Client: The target is a bacteriophage protein: MVEINLTIDEIKAHLNLDHDLDDELLEAYKVATLEVCQKHIGKTFGEEETEKTIPFTPAIKIGCLMYIAYLYTNREAVTDLANLKPAPMTISALWEVYREPCAY
The starting minibinder is: SLFMKRLKRFLKKYNINISAELAKEAFKELYPRSKAKGMESKAQERLALILAYLTGLPTEEVFQEGLEVAKQFEKEMNQ

The predicted pose of the binder on its target:
Amino acid sequence: MVEINLTIDEIKAHLNLDHDLDDELLEAYKVATLEVCQKHIGKTFGEEETEKTIPFTPAIKIGCLMYIAYLYTNREAVTDLANLKPAPMTISALWEVYREPCAY
Amino acid sequence: SLFMKRLKRFLKKYNINISAELAKEAFKELYPRSKAKGMESKAQERLALILAYLTGLPTEEVFQEGLEVAKQFEKEMNQ
């Protein structure tokens, strides 16, 4: 199993959260965000970049942090994690770079 | 480097708790992939958008500040 280097503490630092009240919600947001990211890129996280896998890189991590912050900021309006909308265009532009085929 | 100094200043100004080193590594990943598309101007804009969104308040002013950081990154990568 690939280890994803993204911790609840890192998420809380990004959000400037000083409490633990939303840790379960943030964990759910993390899981959902990782799924949305992989769906957008069209690859699953793995140890190496292949046609079907991509490592969890610093740029992907920053994009995930931004998406989690988006979800958290709008948590009263976002109640259905199973049917999340695509990432906002600016956040998805970061992940879009990784969709380019390596055919050559 | 002047890029790192400007990046650290930007991150501090907007209280962004992501390290400058992590942001630099992200730029190093994104820039060549964008440049490979032959779209250097879009590469700067993509980096600036990332910085603006990290602030949580992606206003035009914040985007322009981030664009100056991205331009310095590109200058140092192309020398």

Consultant: The structures and binding effects are all predictions, not measurements, and may be mistaken.

Client: I only have budget for mutants that improve binding. Does L30→G + R33→K in the binder qualify?

Consultant: It doesn't; predicted binding goes down. On binder helix 2, L30 rests against target A59 and L94, while R33 forms a salt bridge with target E49 and touches V97 and Y98. Glycine removes a hydrophobic side chain, and lysine keeps the charge with less reach. The mutant can't be placed reliably, and neither change can be singled out.

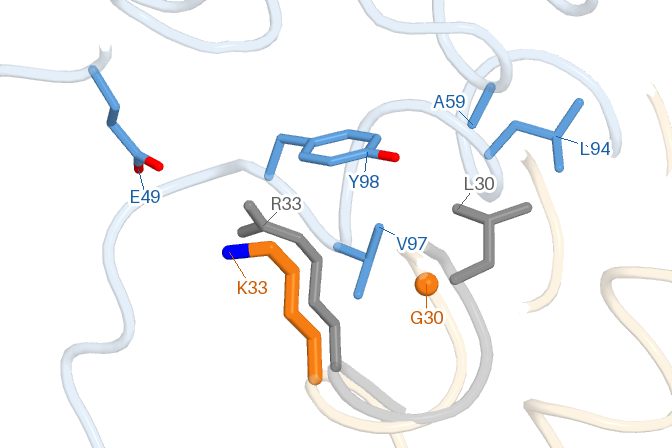
L30→G + R33→K near target E49, A59, L94, V97 and Y98, with old side chains gray, new ones orange and target residues blue. The close-ups each come from a single predicted structure, whose polar contacts are dashed; only those that persist from model to model count as bonds in the text.

Client: Tag Y53→E as better, worse or tie.

Consultant: Better, by prediction, so it becomes the template, the design that further changes build on. On binder helix 3, Y53 hydrogen-bonds to target T90. Glutamate gives up that bond but lies against both T90 and M66. These contacts don't clearly explain the gain.

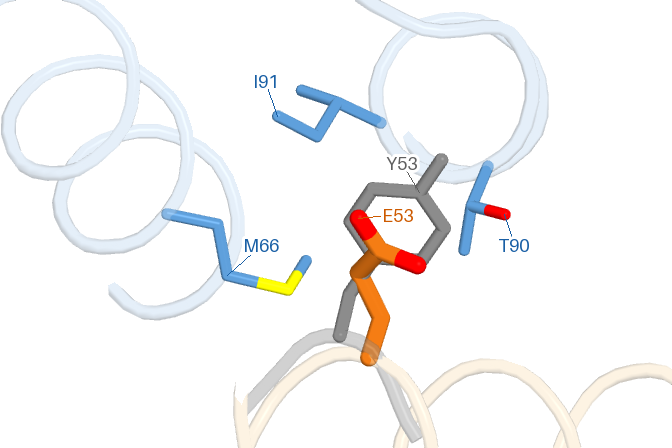
Y53→E beside target M66, T90 and I91.

Client: Is A26→V harmful or helpful to the complex?

Consultant: Very harmful, as modelled. Binder A26 sits against target P58 and A59, and with valine no dependable arrangement emerges. The spot is probably too tight for a branched side chain.

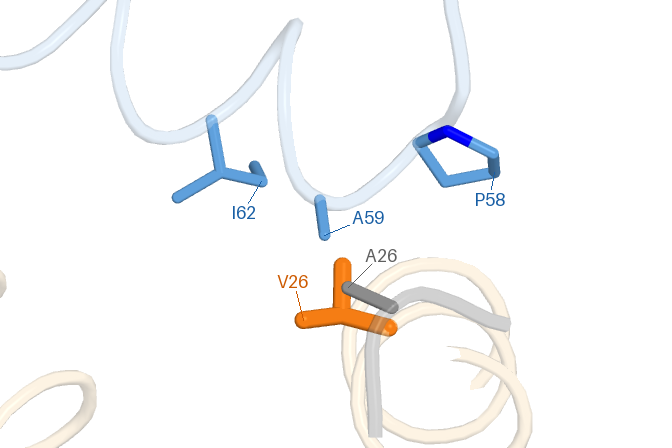
A26→V beside target P58, A59 and I62.

Client: Is R46→L likely to strengthen binding?

Consultant: Yes, the predicted gain is large, and it joins the template. On binder helix 3, R46 hydrogen-bonds to the backbone of target A93 and touches V97; leucine simply leans on A93. Binder I50 also gains target M66, and binder E29 shifts its packing from target P58 to Y98. This nonpolar patch plausibly suits leucine better than a long, charged side chain.

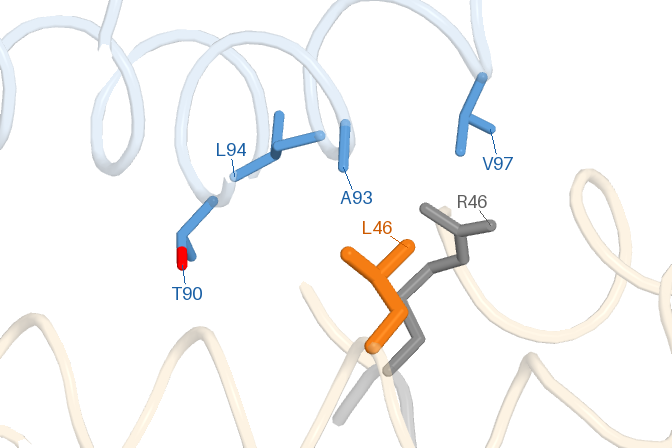
R46→L near target T90, A93, L94 and V97.

Client: Does L30→F weaken or strengthen binding?

Consultant: It weakens predicted binding sharply. Binder L30 now nestles among target A59, L94, V97 and Y98, whereas phenylalanine keeps only L94 and V97. Binder L46 and I50 also lose target A93 and M66, respectively, suggesting that the ring pushes the surfaces out of register.

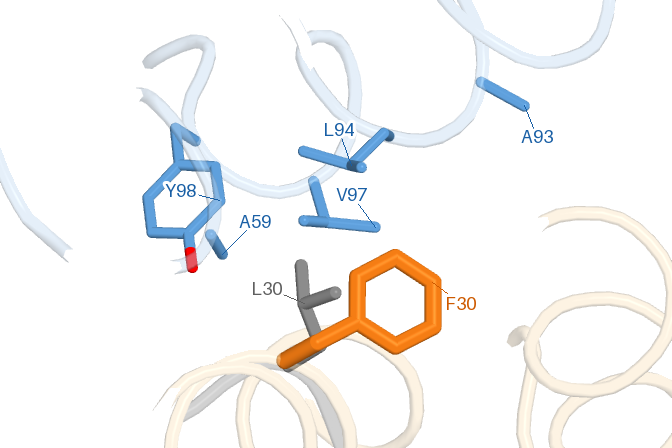
L30→F among target A59, A93, L94, V97 and Y98.

Client: How's binding affected by L46→F + L49→N?

Consultant: It isn't, really, in the prediction, so the template stands. Phenylalanine spreads from target A93 onto L94 and V97, but binder L30 loses V97, perhaps offsetting that. Binder position 49 only grazes target T90 either way.

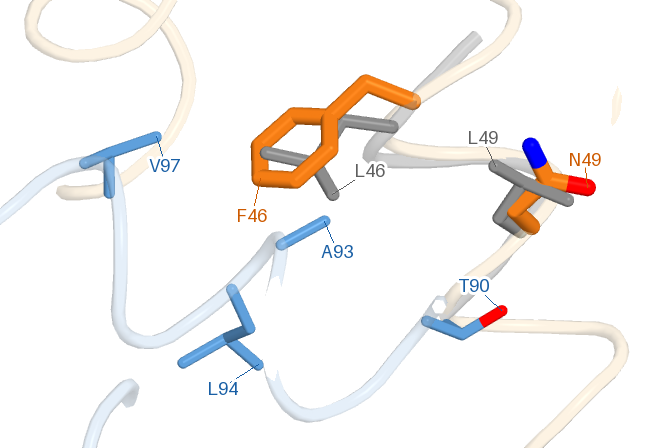
L46→F + L49→N near target T90, A93, L94 and V97.

Client: Does L49→N alone qualify for my budget?

Consultant: It doesn't; computed binding is flat. Asparagine settles against target T90, which leucine only brushes, but the fuller contact brings no evident benefit.

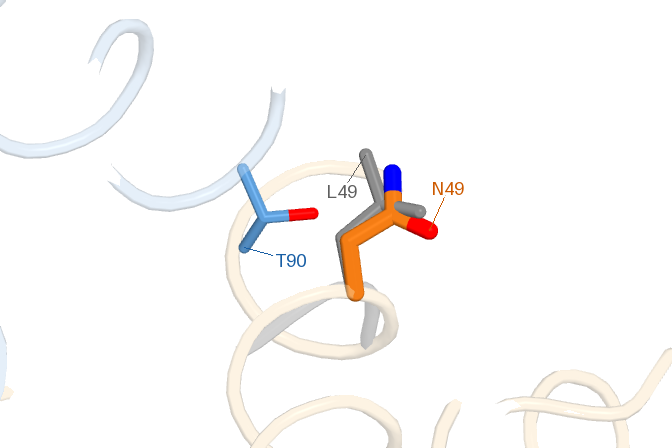
L49→N beside target T90.

Client: Better, worse or tie for R33→D?

Consultant: Worse, as predicted. Aspartate loses arginine's salt bridge to target E49 and its contacts with V97 and Y98. Binder E29 and K37 lose contacts too. A short, negative side chain seems ill suited to a position whose partner is also acidic.

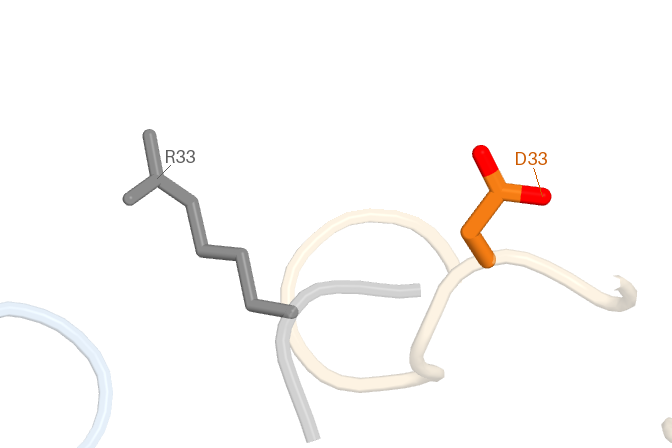
R33→D, with the old binder laid onto the new pose and no target residue near enough to show.

Client: Is I18→V harmful or helpful?

Consultant: Neither; it's modelled as roughly neutral. In a binder loop, I18 skims target H14, I62 and L65. Valine rests on I62 while binder L54 loses that same partner, possibly an even trade.

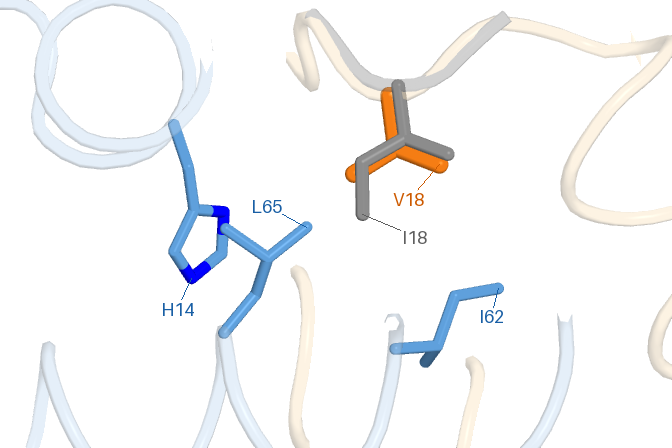
I18→V near target H14, I62 and L65.

Client: Is S41→G likely to strengthen binding?

Consultant: No, it's expected to be neutral. Neither serine nor glycine makes lasting contact with the target from this spot on binder helix 3.

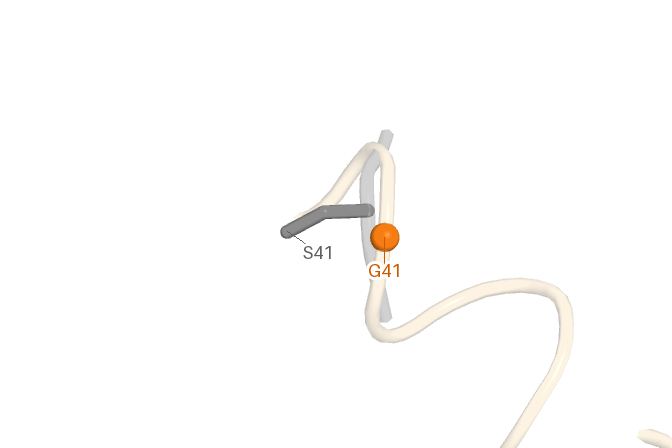
S41→G, with no target residue near enough to show.

Client: Does L46→I weaken or strengthen binding?

Consultant: It greatly weakens modelled binding. Leucine's contact with target A93 goes, and isoleucine hardly reaches V97. Hydrophobicity alone is evidently insufficient. Isoleucine branches next to the backbone, unlike leucine and phenylalanine, which may spoil the fit.

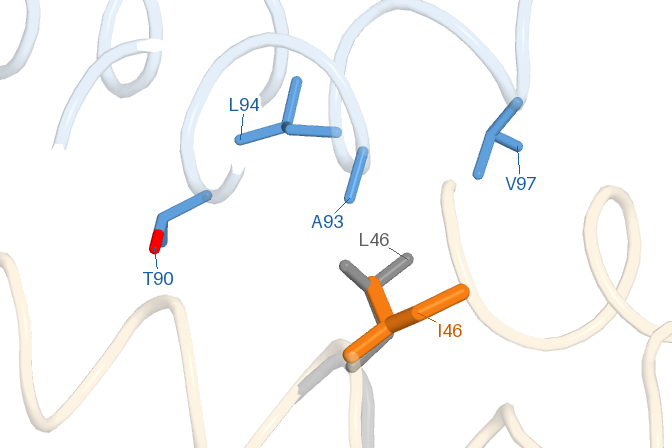
L46→I near target T90, A93, L94 and V97.

Client: How's binding affected by A23→F + I50→H?

Consultant: Very negatively, by prediction, with no trustworthy placement on the target. In the template, binder A23 just brushes target I62, and binder I50 lies against target M66 and L94. Phenylalanine may crowd its surroundings, or histidine may be too polar for that patch; the pair can't tell us which.

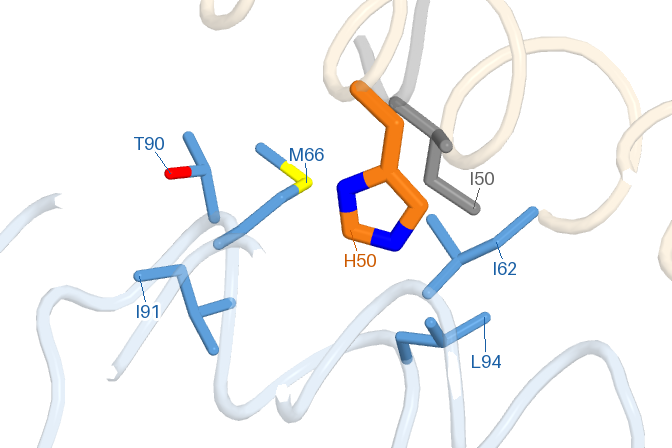
I50→H among target I62, M66, T90, I91 and L94.

Client: Does R33→I earn a place in my budget?

Consultant: It doesn't; expected binding goes down. Isoleucine still touches target V97 and Y98 but can't pair with E49. Binder K37 swaps its packing on V97 for a hydrogen bond to that residue's backbone. Nonpolar contact apparently can't replace the salt bridge.

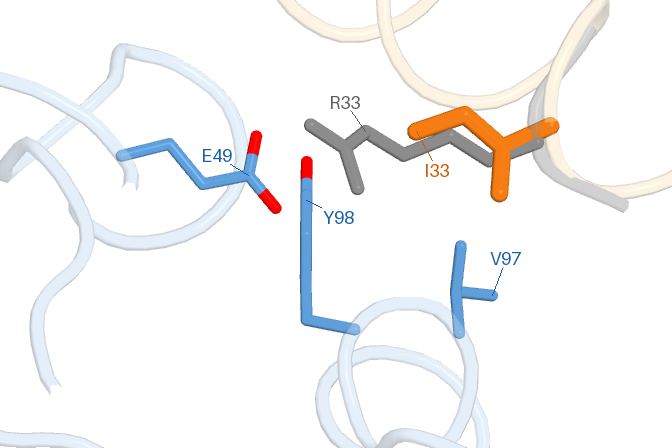
R33→I near target E49, V97 and Y98.

Client: How would you tag R33→Q: better, worse or tie?

Consultant: Worse, as computed. Glutamine also keeps target V97 and Y98 but, though polar, has no charge to offer E49. Binder L49 gains packing on target T90, while binder E29 loses it on target Y98. The missing salt bridge is common to aspartate, isoleucine and glutamine, making it the likely cause.

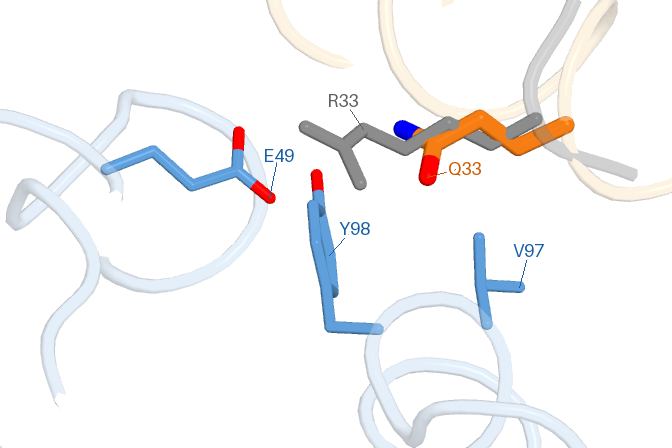
R33→Q near target E49, V97 and Y98.

Client: Is G66→A harmful or helpful?

Consultant: Neither; the prediction is about level. This position on binder helix 4 has no stable contact with the target, with or without the added methyl group.

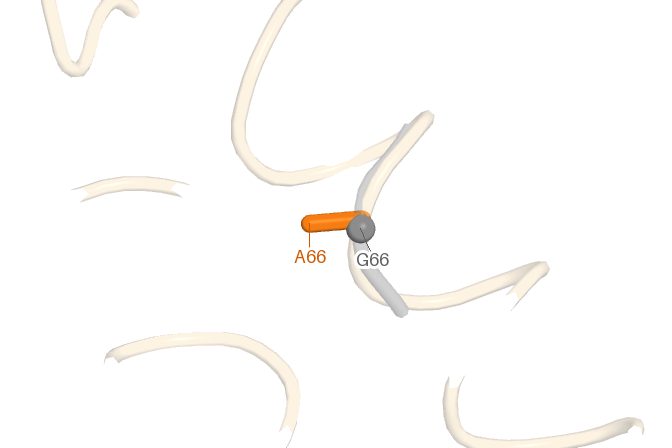
Binder G66→A, with no target residue near enough to show.

Client: Is S34→M + L49→N likely to strengthen binding?

Consultant: Yes, predicted binding improves, and both enter the template. On binder helix 2, methionine rests on target V97, which serine scarcely reaches. Binder N49 meets target T90, and binder L46 gains target L94. Since L49→N alone ties, methionine's longer nonpolar side chain probably drives the gain, though the two could cooperate.

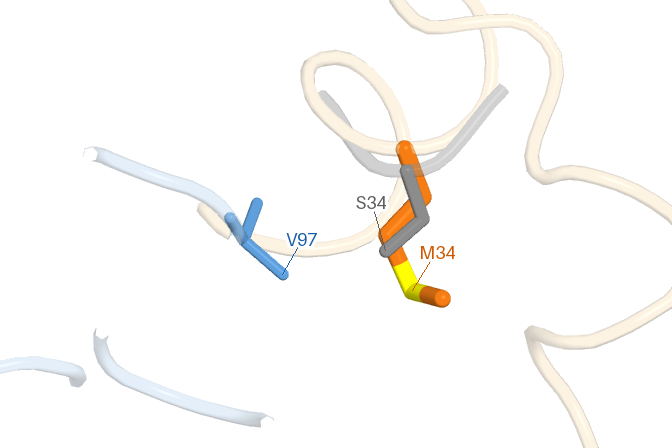
S34→M beside target V97.

Client: Does E29→Y + E53→F weaken or strengthen binding?

Consultant: It weakens computed binding severely. Binder E29 hydrogen-bonds to target T57 and Y98; tyrosine loses both bonds and lies against T57 and P58. Phenylalanine extends from target M66 to P88, T90 and I91, and binder A26 gains target I62. The lost bonds may outweigh the added packing, but neither change is isolated.

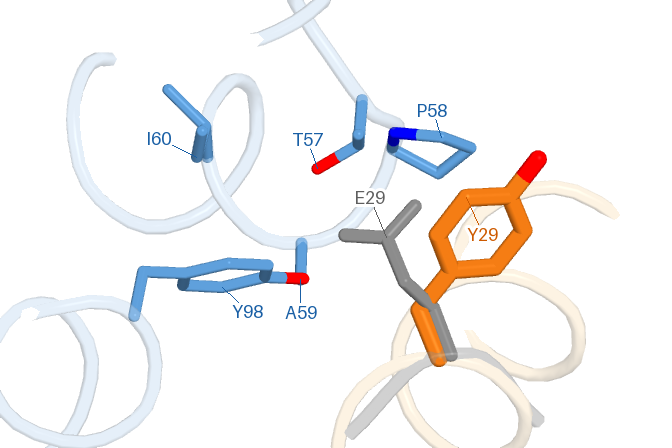
E29→Y near target T57, P58, A59, I60 and Y98.

Client: How's binding affected by L57→E?

Consultant: Hardly at all, as modelled. This binder loop position doesn't hold on to the target as either leucine or glutamate, and the template keeps leucine.

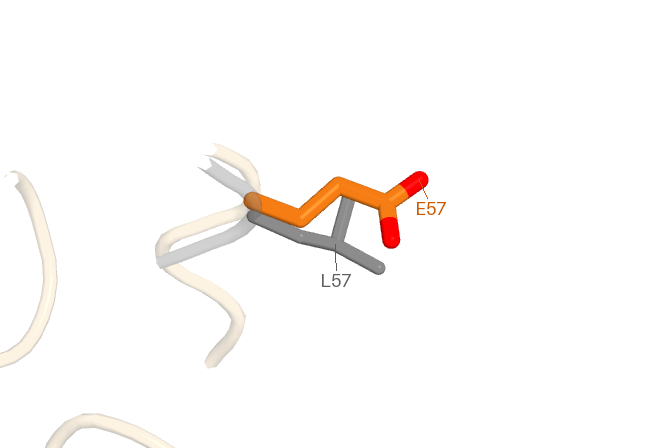
Binder L57→E, with no target residue near enough to show.

Client: Which design ranks highest overall?

Consultant: The one carrying S34→M + R46→L + L49→N + Y53→E, predicted to bind far better than the start: SLFMKRLKRFLKKYNINISAELAKEAFKELYPRMKAKGMESKAQELLANILAELTGLPTEEVFQEGLEVAKQFEKEMNQ

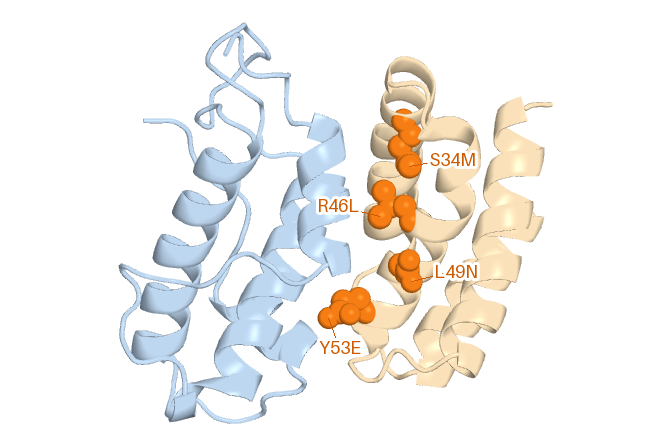
The whole final complex, with the target pale blue, the binder pale orange and side chains that differ from the start as orange spheres.

Client: What does this target want from a binder?

Consultant: The predictions favor two helices covering its nonpolar surface with closely fitting side chains. On binder helix 2, that means a small A26 against target P58 and A59, L30 among target A59, L94, V97 and Y98, and M34 reaching target V97. On binder helix 3, it means leucine at 46 against target A93 and L94, with phenylalanine apparently tolerated, and I50 against target M66 and L94. Glutamate is preferred to tyrosine at binder position 53.

They also favor keeping the polar links: binder R33 to target E49 and, less certainly, binder E29 to target T57 and Y98. Binder N17, L22, E25, K37 and L54 make contacts too, but no mutant tests them.

The changes to avoid are valine at binder position 26, phenylalanine at 30, arginine or isoleucine at 46, and neutral or acidic residues at 33. The pairs L30→G + R33→K, A23→F + I50→H and E29→Y + E53→F are disfavored as well. Changes away from the interface, at binder positions 41, 57 and 66, offer no predicted gain.